Antibody swaps against an HTH hxlR-type domain-containing protein

The target is an HTH hxlR-type domain-containing protein from Microbacteriaceae: MTALPAETNFTLDPDADALCREPSSRALVRDVFSLTSDKWSMSVIRALAAGPVRFTHLMADIPGISHRMLTRTLRALERDGLVSRTSYPESPPRVEYELTTLGTTLSEPVRAFIDWTQRHRAEIEESRARFDG

The starting antibody Fv, with heavy (HC) and light (LC) chains each numbered sequentially, is: VH: DVQLQESGPSLVKPSQTLSLTCSVTGDSVTRFHISWIRKFPGNRLEYMGYVGTQGKKIYNPSLKSRISITRDTSKNQYYLDLNSVTTEDTATYYCANGGFEYWGQGTLVTVSA VL: DIVLTQSPATLSVTPGNSVSLSCRASQSVLGALHWYQQKSHESPRLLIKFETRLLSGIPSRFSGSGSGTDFTLSINSVETEDFGMYFCQQFFGFQLTFGGGTKLEIK

The predicted pose of the binder on its target:
Amino acid sequence: MTALPAETNFTLDPDADALCREPSSRALVRDVFSLTSDKWSMSVIRALAAGPVRFTHLMADIPGISHRMLTRTLRALERDGLVSRTSYPESPPRVEYELTTLGTTLSEPVRAFIDWTQRHRAEIEESRARFDG
Amino acid sequence: DVQLQESGPSLVKPSQTLSLTCSVTGDSVTRFHISWIRKFPGNRLEYMGYVGTQGKKIYNPSLKSRISITRDTSKNQYYLDLNSVTTEDTATYYCANGGFEYWGQGTLVTVSA
Amino acid sequence: DIVLTQSPATLSVTPGNSVSLSCRASQSVLGALHWYQQKSHESPRLLIKFETRLLSGIPSRFSGSGSGTDFTLSINSVETEDFGMYFCQQFFGFQLTFGGGTKLEIK
């Protein structure tokens, strides 16, 4: 972005712009954004929204998910810091999963997107209808 | 079997702190995560908040300035403190686990001069 | 805030007939909706998780359905033990809210 007509407290930060162009920063933004459209990740986040849940109850609460897919999804969410895993000493061991504080904040951008889409649904559908003819 | 039971005073004066205890009994009790819910006269239910594993706390924003939920893991007890009560805080108070499969019997607390 | 509006407030029914109880959300709840029963002098009892999943031990005459913002609890062939209050609850994000309830009573 080139110069604005006046310096009115609006100054582009060249370091911020450079960060947006970094391959690793774009990859992270893309990965986190794609999470919101991933069927299994969002199903797990929804199932954990009311508090900690055991692995077997998560499987029961997410129809169609396999043991392998739930394990992979939970590992990915844990790696991203969105889910924490707690193991309790029992026979057999009891394992519970819970949204982290970071994980619970993901509801804000998801809700904002859904709200925007719902508020503008009629306008978007009308535009699509006009375009398609 | 898991059982939850609320205990505490049935009468609290305005401006005081309402303090309740949820006692959890049964086999696998040390890993419970407790929510507090209240039911007003007229049958309206209000979620109050919870404390989860590792001390995570989620409070209803409308109560956030007045509420504190804590636990004593050695006693399997969970505590609700609600400060500066008014007559509008008169309700039946319940504790429930995080999945809401298990609820206490509820305890009626009346806030009155 | 997501507001849940339940209707009707009171529903009178003769045992043996079927009923449907409505819960409408002000915003999408994305499958994060539970149904509860509360009989006189009892605590709430979870019936249905995640819009449609019947809990173990709940009679099969209960079912949940709906999509988007409109949800229905159906009871086929109501029995006398079914009378009481019914609540919906949403829990998408941090905003856990309950509906105002429907009283199911004998006609």

Every structure and every verdict here comes from prediction, and none from a measured affinity.

Round 1. We begin in CDR-L2 with LC R53S, and predicted affinity decreases. In the starting design, our reference, the arginine hydrogen-bonds to the backbone of target A60 and lies against P63. Serine is probably too short to do the same, though the variant cannot be placed reliably enough for us to check.

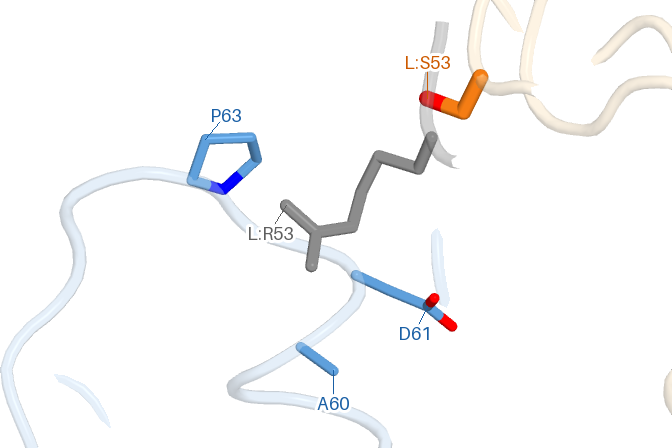
LC R53S beside target A60, D61 and P63, with the old side chain gray, the new one orange and target residues blue. Dashes in these pictures mark polar contacts in a single prediction; the description keeps to bonds found in a majority of the models.

Round 2. HC K56Q, in CDR-H2, is a poorer predicted binder than the reference. The lysine donates a hydrogen bond to the backbone of target L99, on a strand and next to the acidic E98. Glutamine can donate too, but it is shorter and uncharged, and either difference might matter. Its pose is uncertain, so this remains an inference.

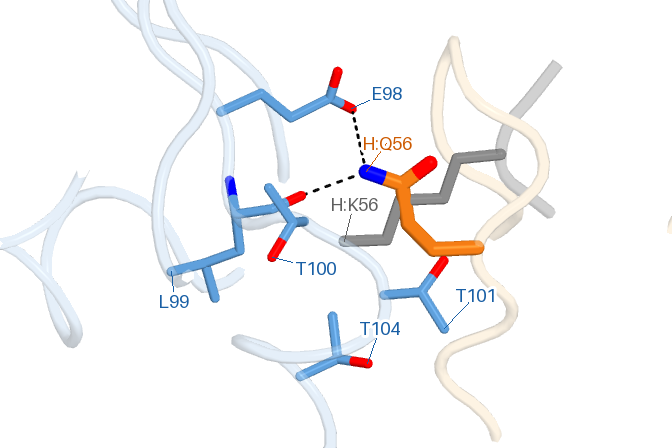
HC K56Q with target residues E98 through T101, and T104.

Round 3. Now we make three swaps together, HC S28D in CDR-H1, LC Q27W in CDR-L1 and LC R53Y, and the combination scores below the reference. Beforehand, HC S28 makes a backbone hydrogen bond to target R94, LC Q27 grazes target R111 and D115, and LC R53 holds the backbone of target A60. Losing that arginine again is a plausible cost, but without a trustworthy pose or separate variants we cannot assign blame.

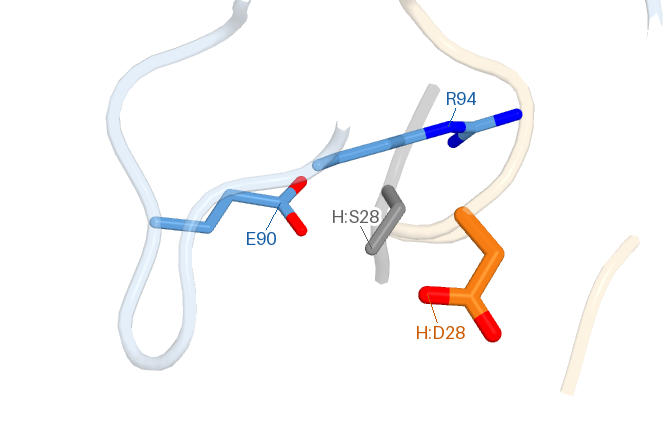
HC S28D near target E90 and R94, with the variant laid onto the earlier design's pose.

Round 4. With LC F92W, in CDR-L3, computed binding goes up. The phenylalanine rests against target R111 and bonds to it through the backbone. Tryptophan keeps that bond and spreads across target M42, I45, R46, S107 and V110, adding a hydrogen bond to the backbone of S107. The larger ring, with its NH donor, seems to fill the space between these helices more fully. Elsewhere, LC S28 gains hydrogen bonds to target D115 and Q118, and HC F32 a backbone bond to target E96. This becomes the reference.

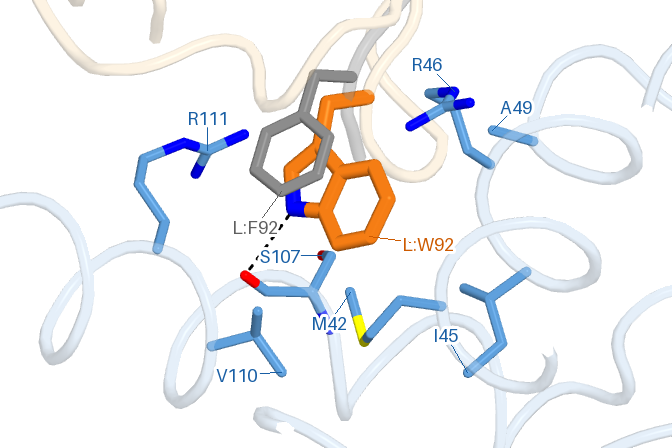
LC F92W among target M42, I45, R46, A49, S107, V110 and R111.

Round 5. We try HC K56D, and predicted affinity decreases sharply. No dependable pose emerges to show what replaces the lysine's bond to the backbone of target L99. Aspartate has no side-chain donor and would bring a negative charge near target E98. Taken with the glutamine result, this suggests that the neighborhood prefers a long, positive side chain.

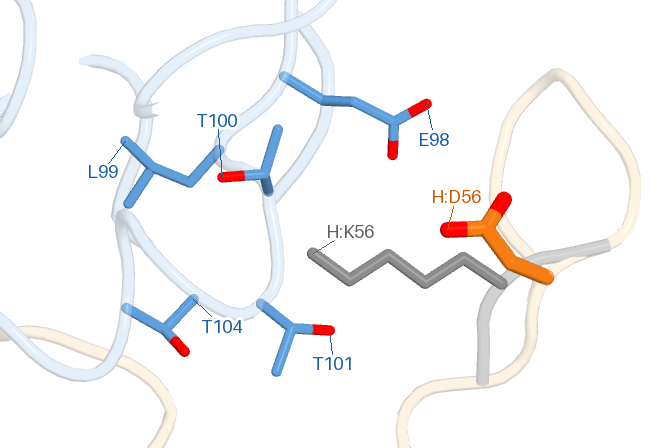
HC K56D alongside target E98, L99, T100, T101 and T104.

Round 6. LC R53E is far inferior by the score. In the current reference, the arginine hydrogen-bonds to the backbones of target A60 and D61 and leans on D61 and P63. Glutamate retains only the contact with P63. It cannot donate to backbone carbonyls, and the acidic D61 probably repels it.

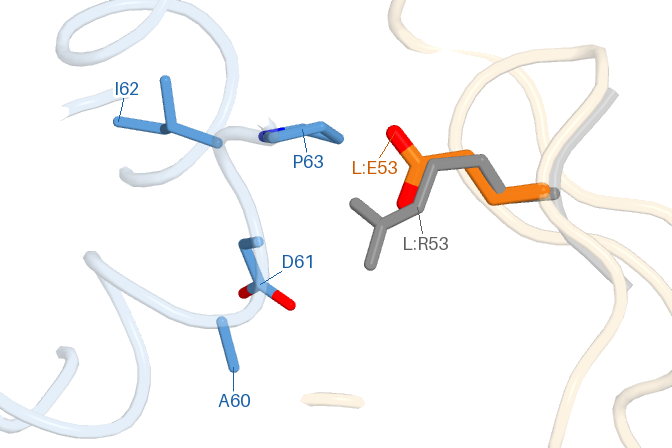
LC R53E next to target A60, D61, I62 and P63.

Round 7. LC Q27K leaves computed binding essentially unchanged. Glutamine and lysine both lie against target R111, so the added charge finds no new partner. The backbone bonds from HC F32 to target E96 and from HC T53 to target E98 drop out with no evident net cost. We keep the reference, with its glutamine.

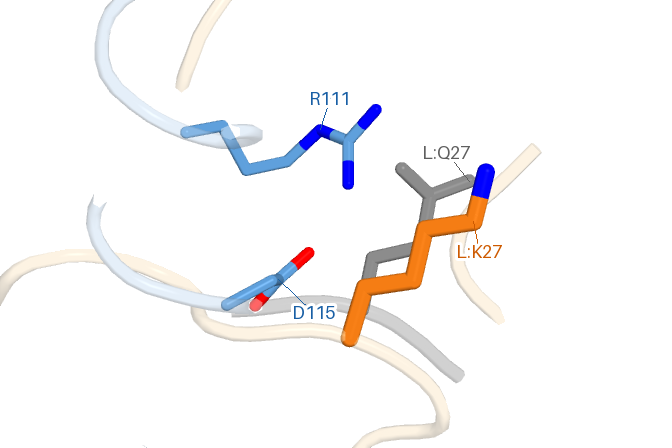
LC Q27K near target R111 and D115.

Round 8. Here we combine HC R31Y in CDR-H1, HC K56D and LC W92F, and the result is a much poorer predicted binder. HC 31 moves its contact from target R94 to Y88. The aspartate at HC 56 bonds to the backbone of target T101 in place of L99. At LC 92, phenylalanine stays with target V110 and R111 but gives up M42, I45, R46 and S107. Earlier rounds make both the aspartate and the lost tryptophan suspects, though this variant cannot separate their shares.

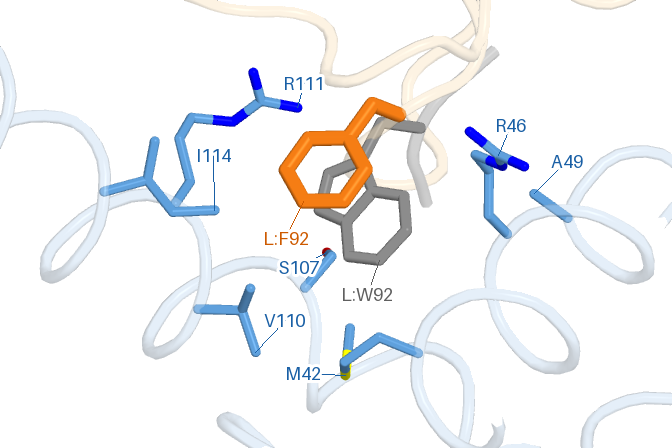
LC W92F, with target M42, R46, A49, S107, V110, R111 and I114 drawn.

Round 9. For LC R53A, computed binding goes down. The arginine's contacts with target A60, D61 and P63 vanish, and alanine makes no lasting contact of its own. LC S28 also loses its bonds to target D115 and Q118. Serine, alanine and glutamate now tell a consistent story: this site appears to want reach and a positive donor, and reversing the charge costs more than removing it.

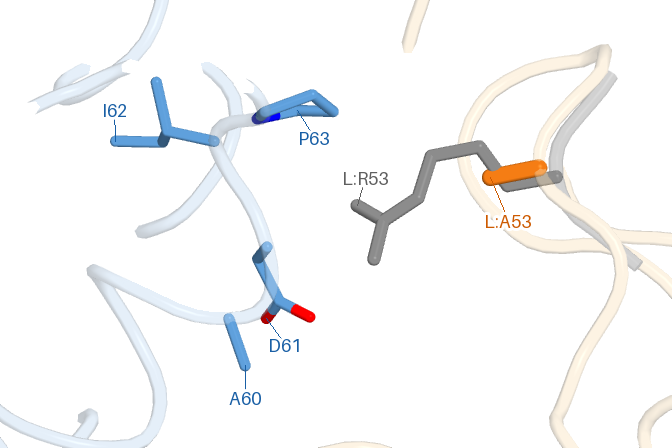
LC R53A beside target residues A60 through P63.

Round 10. HC H33R, in CDR-H1, scores far below the reference. The histidine ring sits against target P52, in a loop that also carries A50 and G51. A long, flexible, charged arginine may fit poorly where a compact ring meets proline. The model settles on no convincing pose, so the cause stays open.

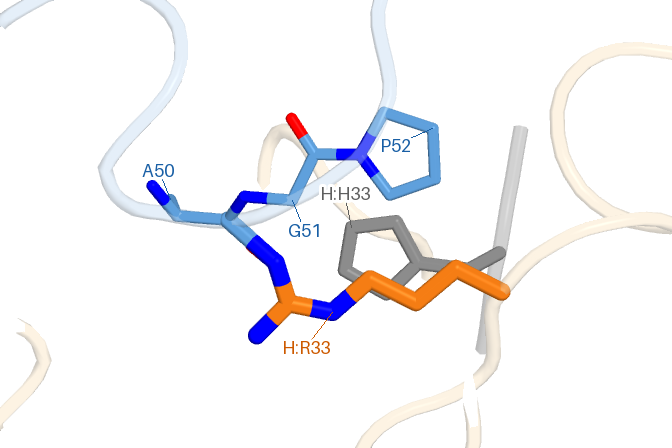
HC H33R at the target loop of A50, G51 and P52.

Round 11. Next is HC Y50W in CDR-H2, and predicted affinity decreases. Tyrosine covers target G51 and P52 while its hydroxyl hydrogen-bonds to target E98. Tryptophan keeps only P52. HC T53 also loses its backbone bond to E98, although it picks up a contact with target Y88. The bulkier ring probably disturbs the fit between the target's loop and strand.

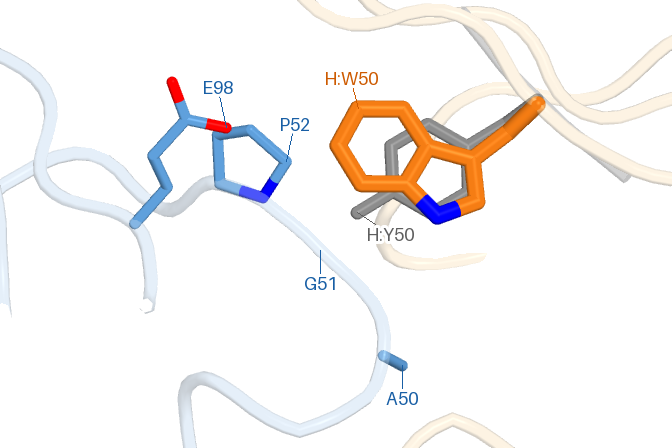
HC Y50W with target A50, G51, P52 and E98.

Round 12. LC G31Y, in CDR-L1, is a much poorer predicted binder. Glycine only brushes target R46, whereas tyrosine presses against it. Along the same loop, however, LC S28 loses its backbone bonds to target R111 and D115, even as LC Q27 gains a bond to R111. The loop may need glycine's small size or backbone freedom to sit properly on the target.

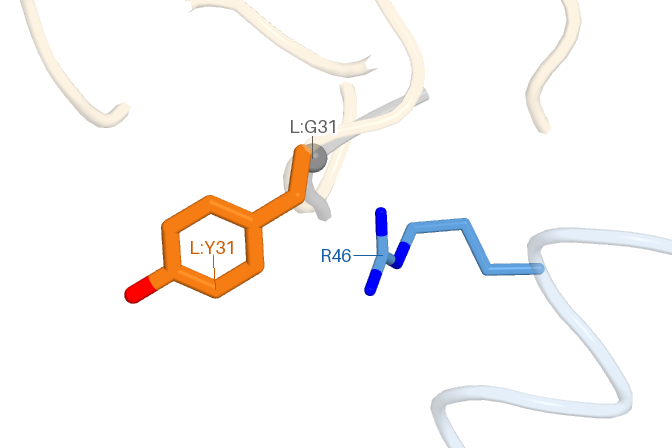
LC G31Y next to target R46.

Round 13. LC L96K, in CDR-L3, scores above the reference. Leucine hardly reaches target A50. Lysine lies against it and hydrogen-bonds to the backbone of target A49, at the end of a helix, where exposed carbonyls generally welcome a positive group. Nearby, LC F94 gains contacts with target T101 and T105. The HC F32 bond to target E96 is absent here too, so it looks dispensable. We carry the lysine into a new reference.

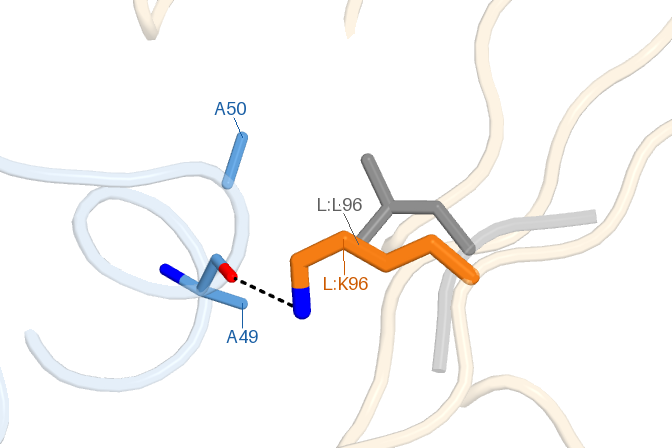
LC L96K beside target A49 and A50.

Round 14. We make HC G52M in CDR-H2, LC L30F in CDR-L1 and LC W92F together, and predicted affinity increases. Where glycine scarcely meets target E98, methionine lies along E98, T100 and T101. At LC 30, phenylalanine keeps target R46 and I114 and reaches M42, giving up V110, R111 and the backbone bond to R46. At LC 92, the smaller ring releases target M42, I45 and R46 but stays against S107 and V110, with its backbone bond to R111 intact.

So the ring at LC 30 may take over space that the tryptophan filled, which could explain why phenylalanine at LC 92 is acceptable here. No swap can be credited alone. HC H33 now bonds to target E98 in place of HC Y50, while the HC K56 bond to target L99 and the HC R31 salt bridge to target E90 disappear. All three swaps enter the reference.

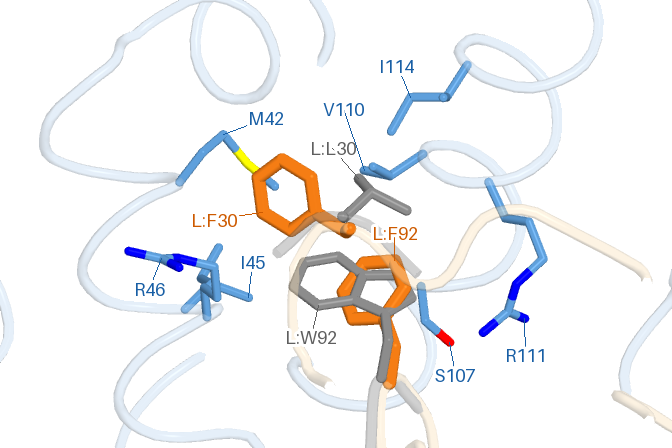
LC W92F and LC L30F among target M42, I45, R46, S107, V110, R111 and I114.

Round 15. With LC Q95P, in CDR-L3, computed binding goes down steeply. Neither residue touches the target consistently, so direct contacts do not explain it. Proline restricts the backbone and may reshape the loop that carries LC F92, F94 and K96. Changes reach the other chain too: HC H33 shifts from target E98 to E96, HC Q54 loses its bond to target T86, and HC F100 leaves target A50.

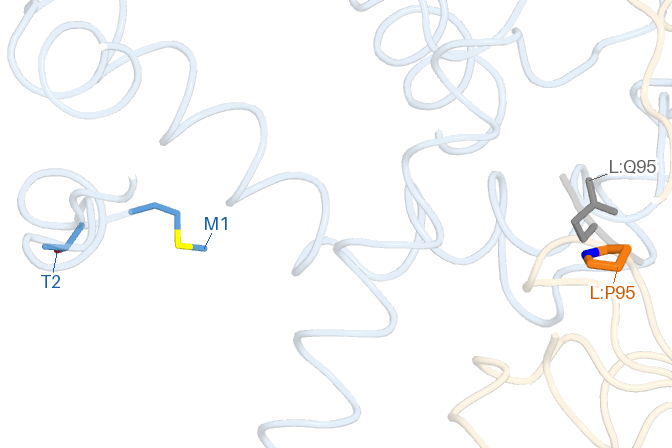
LC Q95P with target M1 and T2.

Round 16. HC R31Y on its own scores about level with the reference. Both side chains rest on target Y88. The tyrosine variant adds a backbone bond to target R94 but loses the HC Q54 bond to target T86, perhaps an even trade. The arginine stays.

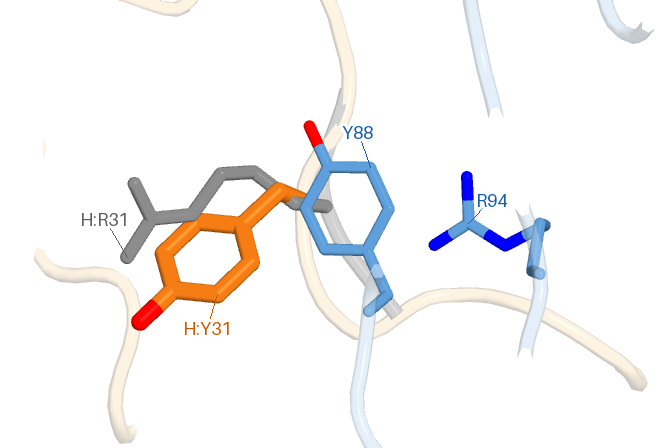
HC R31Y near target Y88 and R94.

The best design overall comes from round 14. It is a far better predicted binder than the start, with a confidently modelled interface, and carries HC G52M, LC L30F and LC L96K, with LC 92 back at phenylalanine.

Its sequence is: VH: DVQLQESGPSLVKPSQTLSLTCSVTGDSVTRFHISWIRKFPGNRLEYMGYVMTQGKKIYNPSLKSRISITRDTSKNQYYLDLNSVTTEDTATYYCANGGFEYWGQGTLVTVSA VL: DIVLTQSPATLSVTPGNSVSLSCRASQSVFGALHWYQQKSHESPRLLIKFETRLLSGIPSRFSGSGSGTDFTLSINSVETEDFGMYFCQQFFGFQKTFGGGTKLEIK

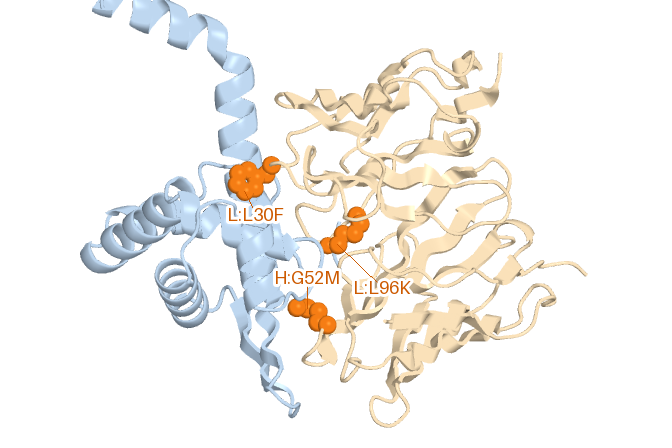
The whole final complex, with the target pale blue, the binder pale orange and side chains that differ from the start as orange spheres.

What, then, does this target want? On the helical surface around target M42, R46, V110 and I114, the predictions favor aromatic bulk: either tryptophan at LC 92, or phenylalanines at LC 30 and 92, a pairing tested only alongside HC M52. Near target A60 and D61 they favor arginine at LC 53, with LC K49 also forming a salt bridge to D61. They favor lysine at LC 96 too, although its bond to target A49 is not evident in the final model.

Around target P52 and E98, the favored arrangement keeps histidine at HC 33 and tyrosine at HC 50, with methionine at HC 52 reaching toward target T100 and T101. Lysine is preferred at HC 56, even though its backbone partner is eventually lost. LC 27 and HC 31 each tolerate the alternative tried alone.

The predictions argue against acids at LC 53 or HC 56, short side chains at LC 53, arginine at HC 33 and tryptophan at HC 50. They also favor leaving LC G31 small and keeping proline out of LC 95, since residues that hardly touch the target may still position those that do.